Designing a nanobody against a PTS sugar transporter subunit IIA

How can a binder cover exposed methionines and phenylalanines while accommodating the acids and histidines beside them? Nonpolar side chains benefit from burial, whereas polar ones need partners to replace the water they lose. This site on the PTS sugar transporter subunit IIA of Vagococcus fluvialis presents both kinds to a nanobody (VHH).

Target sequence: MEIPTMTTQEEVVETEVVTESAHVSFDISSVATGTLIPIEEVEDDVFSQKMMGEGFAVNPDENKEVVSPVSGVVTSVFPSLHAIGLETAEGLEVLVHMGLDTVQMKEKAFDVKVAVGETVEQGQLLAHANWDLVVSENKGTTIVVVFTNSQKTESFTLNHTGAVNLGDKVGTIKM

Starting nanobody: QVQLQESGGGLVQAGGSLRLSCAASGNISDIPVVGWYRQAPGKEREFVAAINVFGKTLYADSVKGRFTISRDNAKNTVYLQMNSLKPEDTAVYYCASDPRSYWGQGTQVTVSS

All structures and binding effects here come from computation, not measurement. Residues are numbered sequentially along each chain, without an antibody numbering scheme. Each step mutates the reference, meaning the best nanobody so far.

1. Following F54->Y/P99->G, how does binding compare with the reference? Result: It is predicted to be comparable, so the starting design stays. In CDR2, either aromatic ring rests against target Q151. In CDR3, proline lies against target F78, L95 and H97, whereas glycine only grazes target F47, M52 and H97. The contacts do not explain why this thinner packing is tolerated.

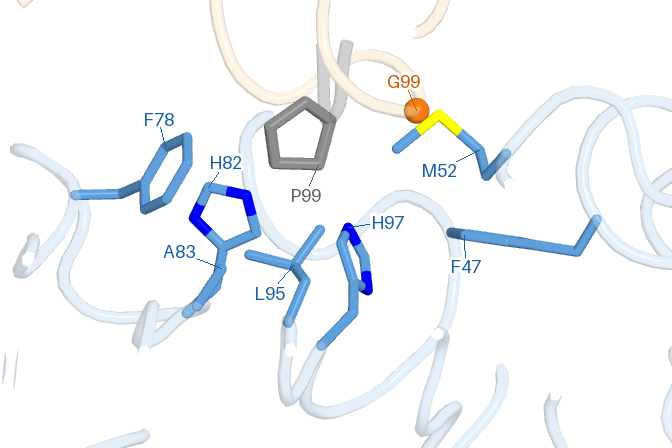
P99->G near target F47, M52, F78 and H97, with the old residue gray, the new one orange and the target blue. In every panel, a dashed line is a polar contact in that particular model; the description keeps to bonds found in a majority of the models.

2. Is binding gained or reduced with D98->I/P99->L? Result: Reduced, in the prediction, and the pair is dropped. Isoleucine meets target V46 where aspartate met M52, while leucine reaches target F47 and M52 and hydrogen-bonds through its backbone to H82. Nearby, binder R100 loses its salt bridge to target D44 and replaces binder S101 and Y102 against target F78. This CDR3 rearrangement may cost more than the new packing provides.

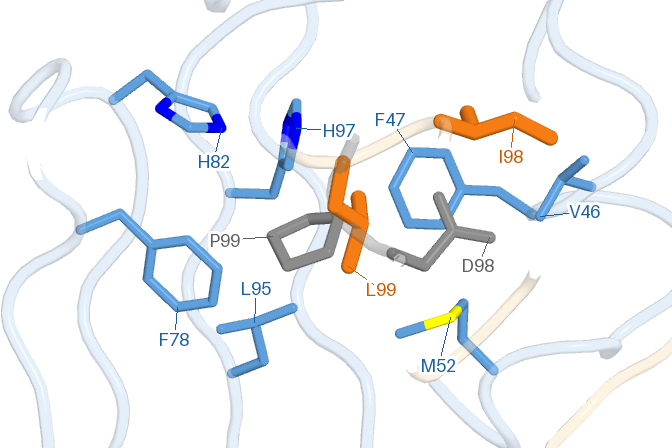
D98->I/P99->L beside target V46, F47, M52 and H82.

3. Where does P99->L alone stand relative to the reference? Result: Level in predicted binding, and it is not kept. Leucine retains target H97 and exchanges target F78 and L95 for F47 and M52, apparently an even hydrophobic trade. This implicates D98->I in the previous loss, at least alongside leucine.

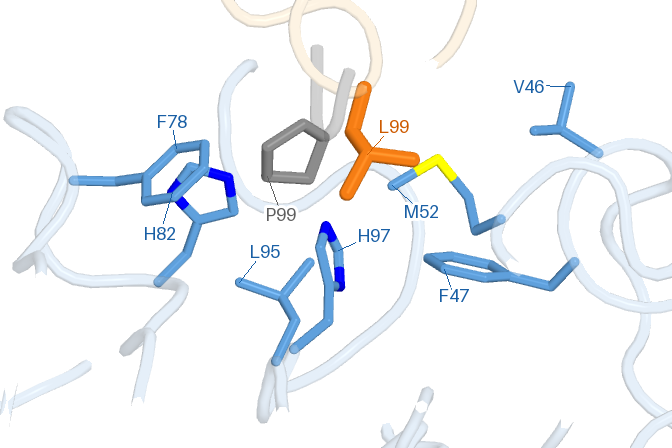
P99->L among target F47, M52, F78, L95 and H97.

4. Following V53->R/R100->V, how does the binder compare? Result: It is predicted to bind far better and becomes the reference. In CDR2, V53 has no lasting contact, but arginine forms a salt bridge with target E93 and a hydrogen bond to the target T148 backbone. In CDR3, valine gives up salt bridges to target D44 and D101 and rests on F78. Binder D98 gains hydrogen bonds to target H82 and H97, and binder framework R45 gains one to target Q104. The new charge pair is a plausible source of the gain, although neither mutation is tested alone.

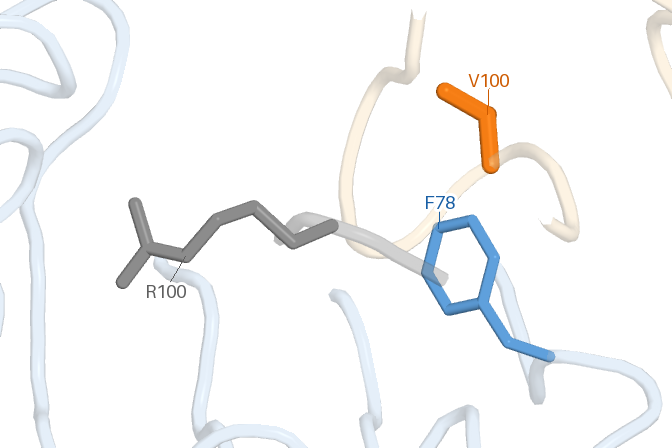
R100->V beside target F78, with the old binder laid onto the new pose.

5. Is binding gained or reduced with P32->N/N52->V? Result: Greatly reduced, by computation, so the reference stands. In the reference, P32 of CDR1 touches target M52, and N52 of CDR2 lies against target M51 and hydrogen-bonds to its backbone. Asparagine brings polarity to a nonpolar contact, and a valine side chain cannot hydrogen-bond. Either could matter, but the variant cannot be placed reliably on the target.

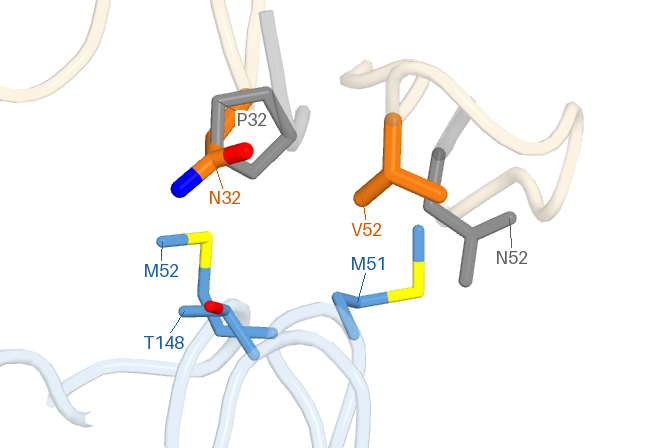
P32->N/N52->V with target M51, M52 and T148.

6. Where does F54->Y alone stand? Result: Level with the reference in modelled binding, so phenylalanine stays. Both rings lean on target Q151, and although some contacts shift elsewhere, the added hydroxyl seems to offer little.

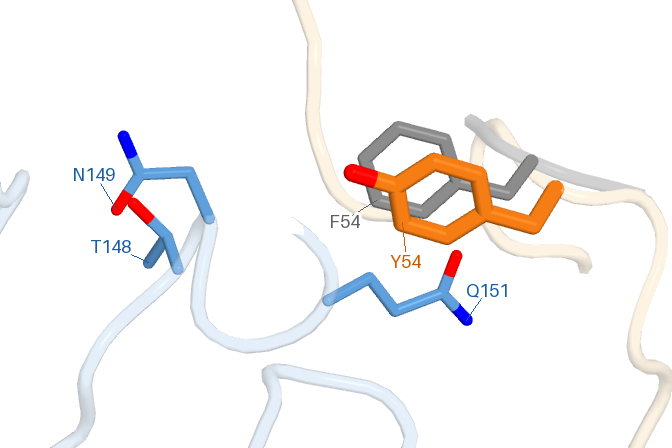
F54->Y near target T148, N149 and Q151.

7. Following V100->K, how does binding compare? Result: It is expected to be about the same, and valine stays. Lysine leaves target F78 to restore the salt bridges with target D44 and D101, and binder S101 regains target F78 and H82. However, binder D98 and R45 lose their hydrogen bonds from step 4, which may cancel the benefit.

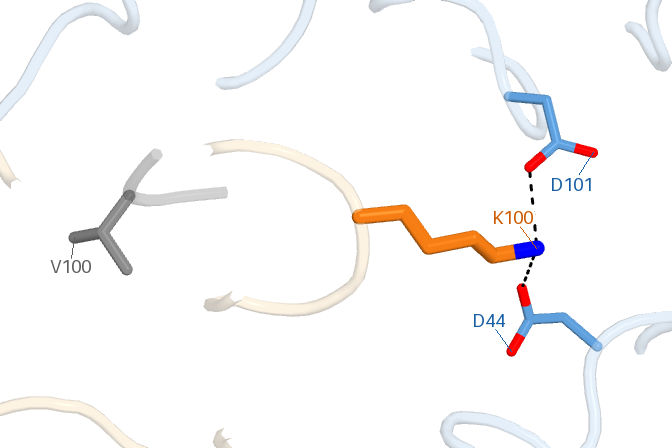
V100->K with target D44 and D101, the old binder overlaid on the new pose.

8. Is binding gained or reduced with P32->V/L58->I? Result: Gained, as predicted, and this becomes the reference. Valine keeps proline's contact with target M52, and isoleucine in CDR2 keeps leucine's with target D45, Q49 and M51. Beta-branched side chains may fit more snugly, but the unchanged partners neither explain the gain nor assign it to one mutation.

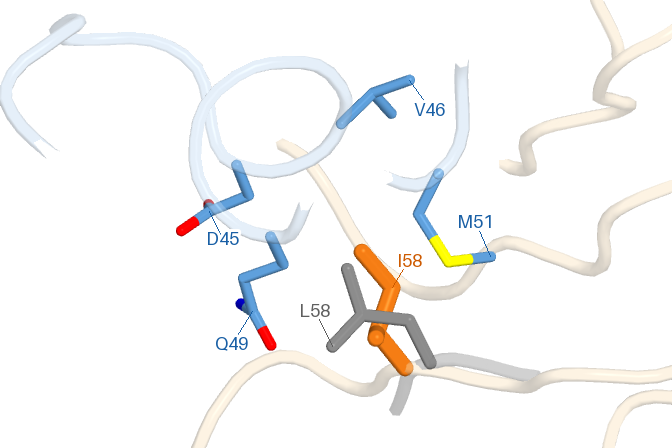
L58->I against target D45, V46, Q49 and M51.

9. Where does N52->D/R53->S stand? Result: Far behind the reference in predicted binding, and it is discarded. Aspartate still touches target M51 but loses the backbone hydrogen bond. Serine, short and uncharged, holds neither target E93 nor T148, and binder F54 and K56 also lose contacts with target Q151 and Q49. Much of CDR2 appears to loosen.

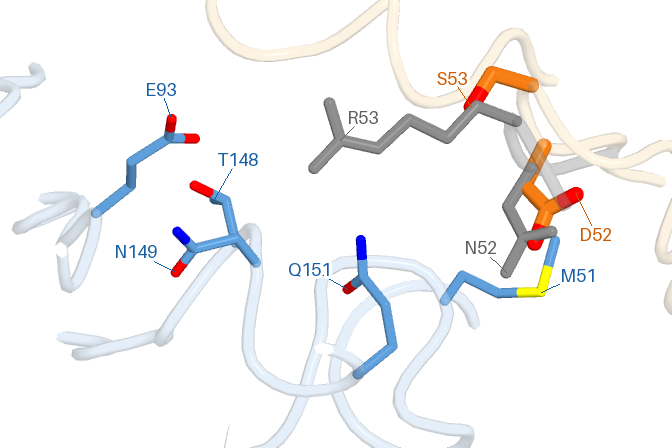
N52->D/R53->S near target M51, E93 and T148.

10. Following N52->R/R53->Y, how does the binder compare? Result: It is computed to bind far worse, leaving the reference in place. No dependable pose emerges. Tyrosine lacks the charge that pairs with target E93, and arginine may be too large for asparagine's place beside target M51.

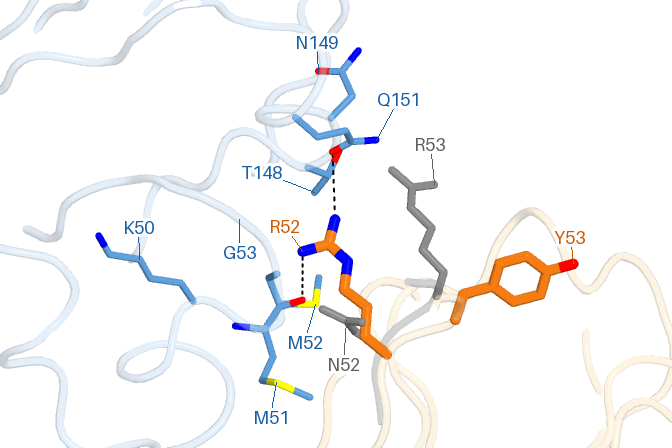
N52->R/R53->Y with target M51, M52, T148 and Q151.

11. Is binding gained or reduced with I51->N/P99->L? Result: Sharply reduced in the model, so neither is kept. Binder position 51 only brushes target M51 either way. Leucine keeps target F78 and L95 but trades H82 and A83 for M52, while binder R53 and D98 lose hydrogen bonds to target T148 and H82, respectively. Since leucine is tolerated in step 3, a polar residue at 51 may be unsettling CDR2 from within, though the reference has since changed.

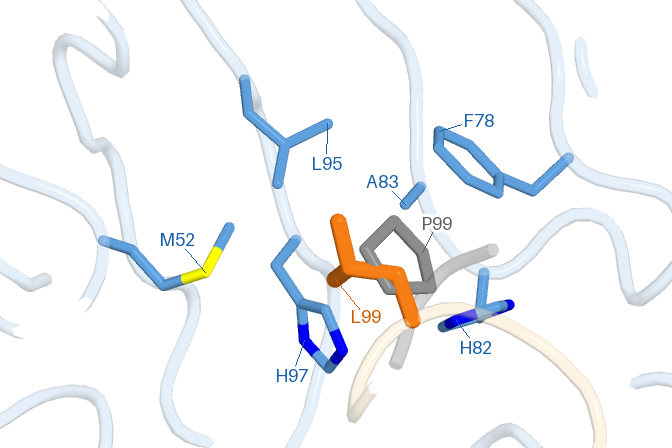
P99->L among target M52, F78, H82, A83 and L95.

12. Where does V100->K stand against the present reference? Result: Ahead in predicted binding, and it is carried forward. Valine now scarcely reaches target F78, whereas lysine pairs with target D44 and D101. Binder D98 again loses its hydrogen bonds to the target histidines, and binder F47 and P99 gain contact with target V46. The difference from step 7 may be that valine, with binder V32 and I58 present, has less packing to give up.

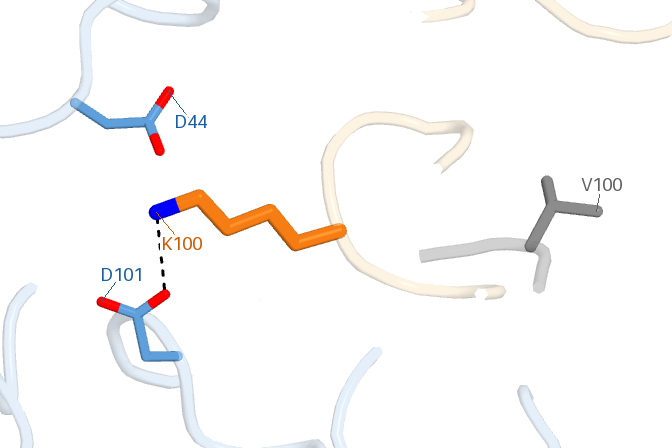
V100->K beside target D44 and D101, with the old binder superposed on the new pose.

13. Following N52->D/F54->Y, how does binding compare? Result: It is modelled as comparable, and the reference holds. Tyrosine keeps target Q151, while aspartate loses the hydrogen bond and most of the contact with target M51. That bond thus seems dispensable here, which points toward R53->S as the larger problem in step 9.

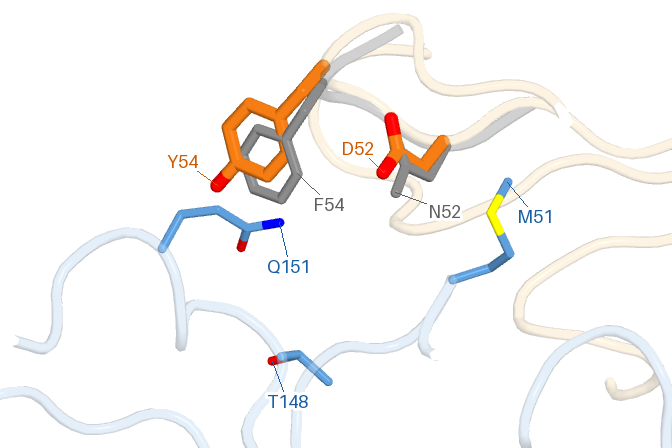
N52->D/F54->Y near target M51, T148 and Q151.

14. Is binding gained or reduced with N52->V/S101->N? Result: Predicted binding falls steeply, and the pair is rejected. The reference's S101 sits against target F78 and hydrogen-bonds to H82, where the larger asparagine might not fit. Valine also replaces a polar partner for the target M51 backbone, as in step 5. With no trustworthy pose, the cause remains open.

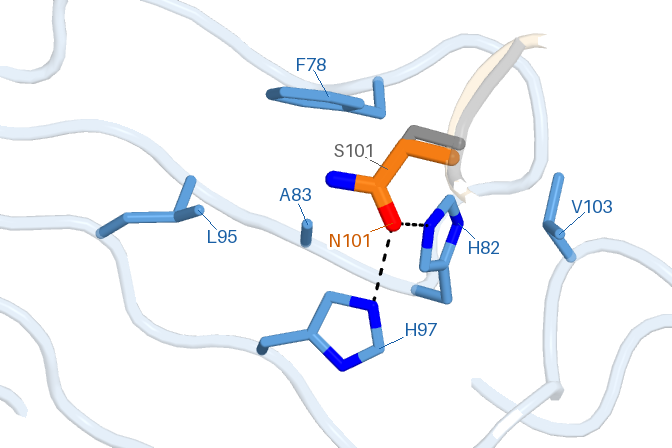
S101->N near target F78, H82 and H97.

15. Where does P99->M stand? Result: Far behind in computed binding, so proline stays. Proline here contacts target V46 and F47, while methionine spreads across target F47, M52, F78, L95 and H97, and the binder's own F47 loses target V46. The wider contact does not explain so large a loss. Ordering a long, flexible side chain within this loop may be costly.

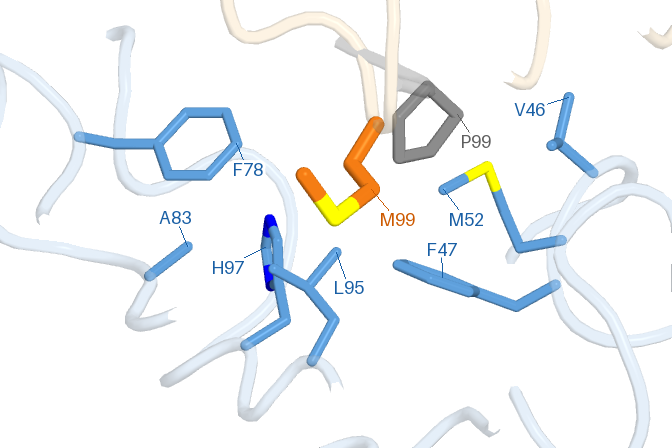
P99->M among target V46, F47, M52, F78, L95 and H97.

16. Following D98->S/Y102->Q, how does the binder compare? Result: It is expected to bind worse and is set aside. Serine only skims target V46 and M52, where aspartate rests against M52. Glutamine hydrogen-bonds to the target V103 backbone but forfeits tyrosine's packing with target F78 and P79. Binder F47 and P99 also leave target V46, so the new bond may not repay the lost packing.

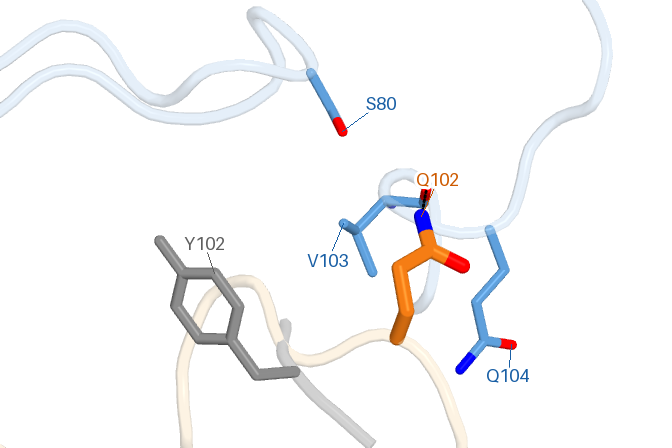
Y102->Q near target S80, V103 and Q104, with the old binder laid onto the new pose.

17. Is binding gained or reduced with N52->R/R53->P? Result: Greatly reduced in the prediction, and the reference remains. The variant has no reliable placement. Proline cannot reproduce arginine's bonds to target E93 and T148 and may distort CDR2, while arginine at 52 may crowd target M51.

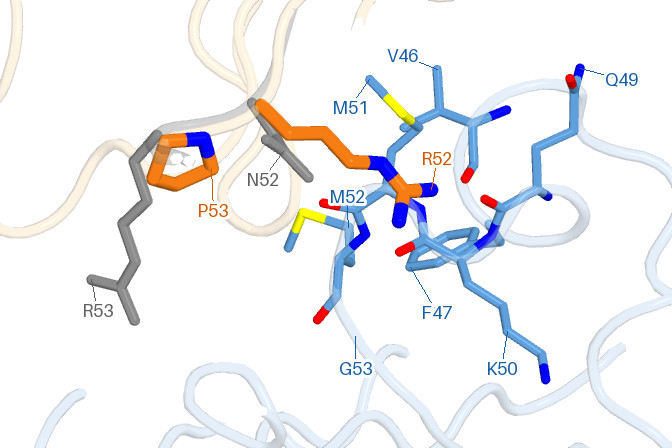
N52->R/R53->P near target Q49, K50, M51 and M52, with the variant laid onto the earlier design's pose.

The best design overall comes from step 12. It carries P32->V/V53->R/L58->I/R100->K relative to the start and is predicted to bind far better, with a confidently modelled interface.

Final nanobody: QVQLQESGGGLVQAGGSLRLSCAASGNISDIVVVGWYRQAPGKEREFVAAINRFGKTIYADSVKGRFTISRDNAKNTVYLQMNSLKPEDTAVYYCASDPKSYWGQGTQVTVSS

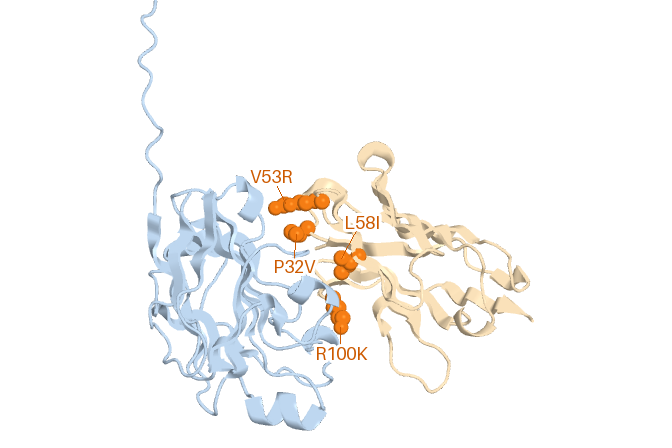
The final complex, with the target pale blue, the binder pale orange and side chains that differ from the start as orange spheres.

What does this target want from a binder? The predictions favor a hydrophobic center flanked by positive charges. Binder V32, V33, F47, I58 and P99 cover the patch formed by target V46, F47, M51 and M52. Binder R53 pairs with target E93, and binder K100 with target D44 and D101, although lysine's advantage depends on the surrounding sequence. Binder N52, K56 and S101 supply hydrogen bonds, and aromatic rings at binder 54 and 102 meet target Q151 and F78 with P79, respectively. Either phenylalanine or tyrosine serves at 54.

The predictions disfavor methionine at binder 99. On the weaker evidence of paired mutations, they also argue against replacing R53, placing valine or arginine at 52, putting asparagine at 51 or isoleucine at 98, and giving up D98 and Y102 together.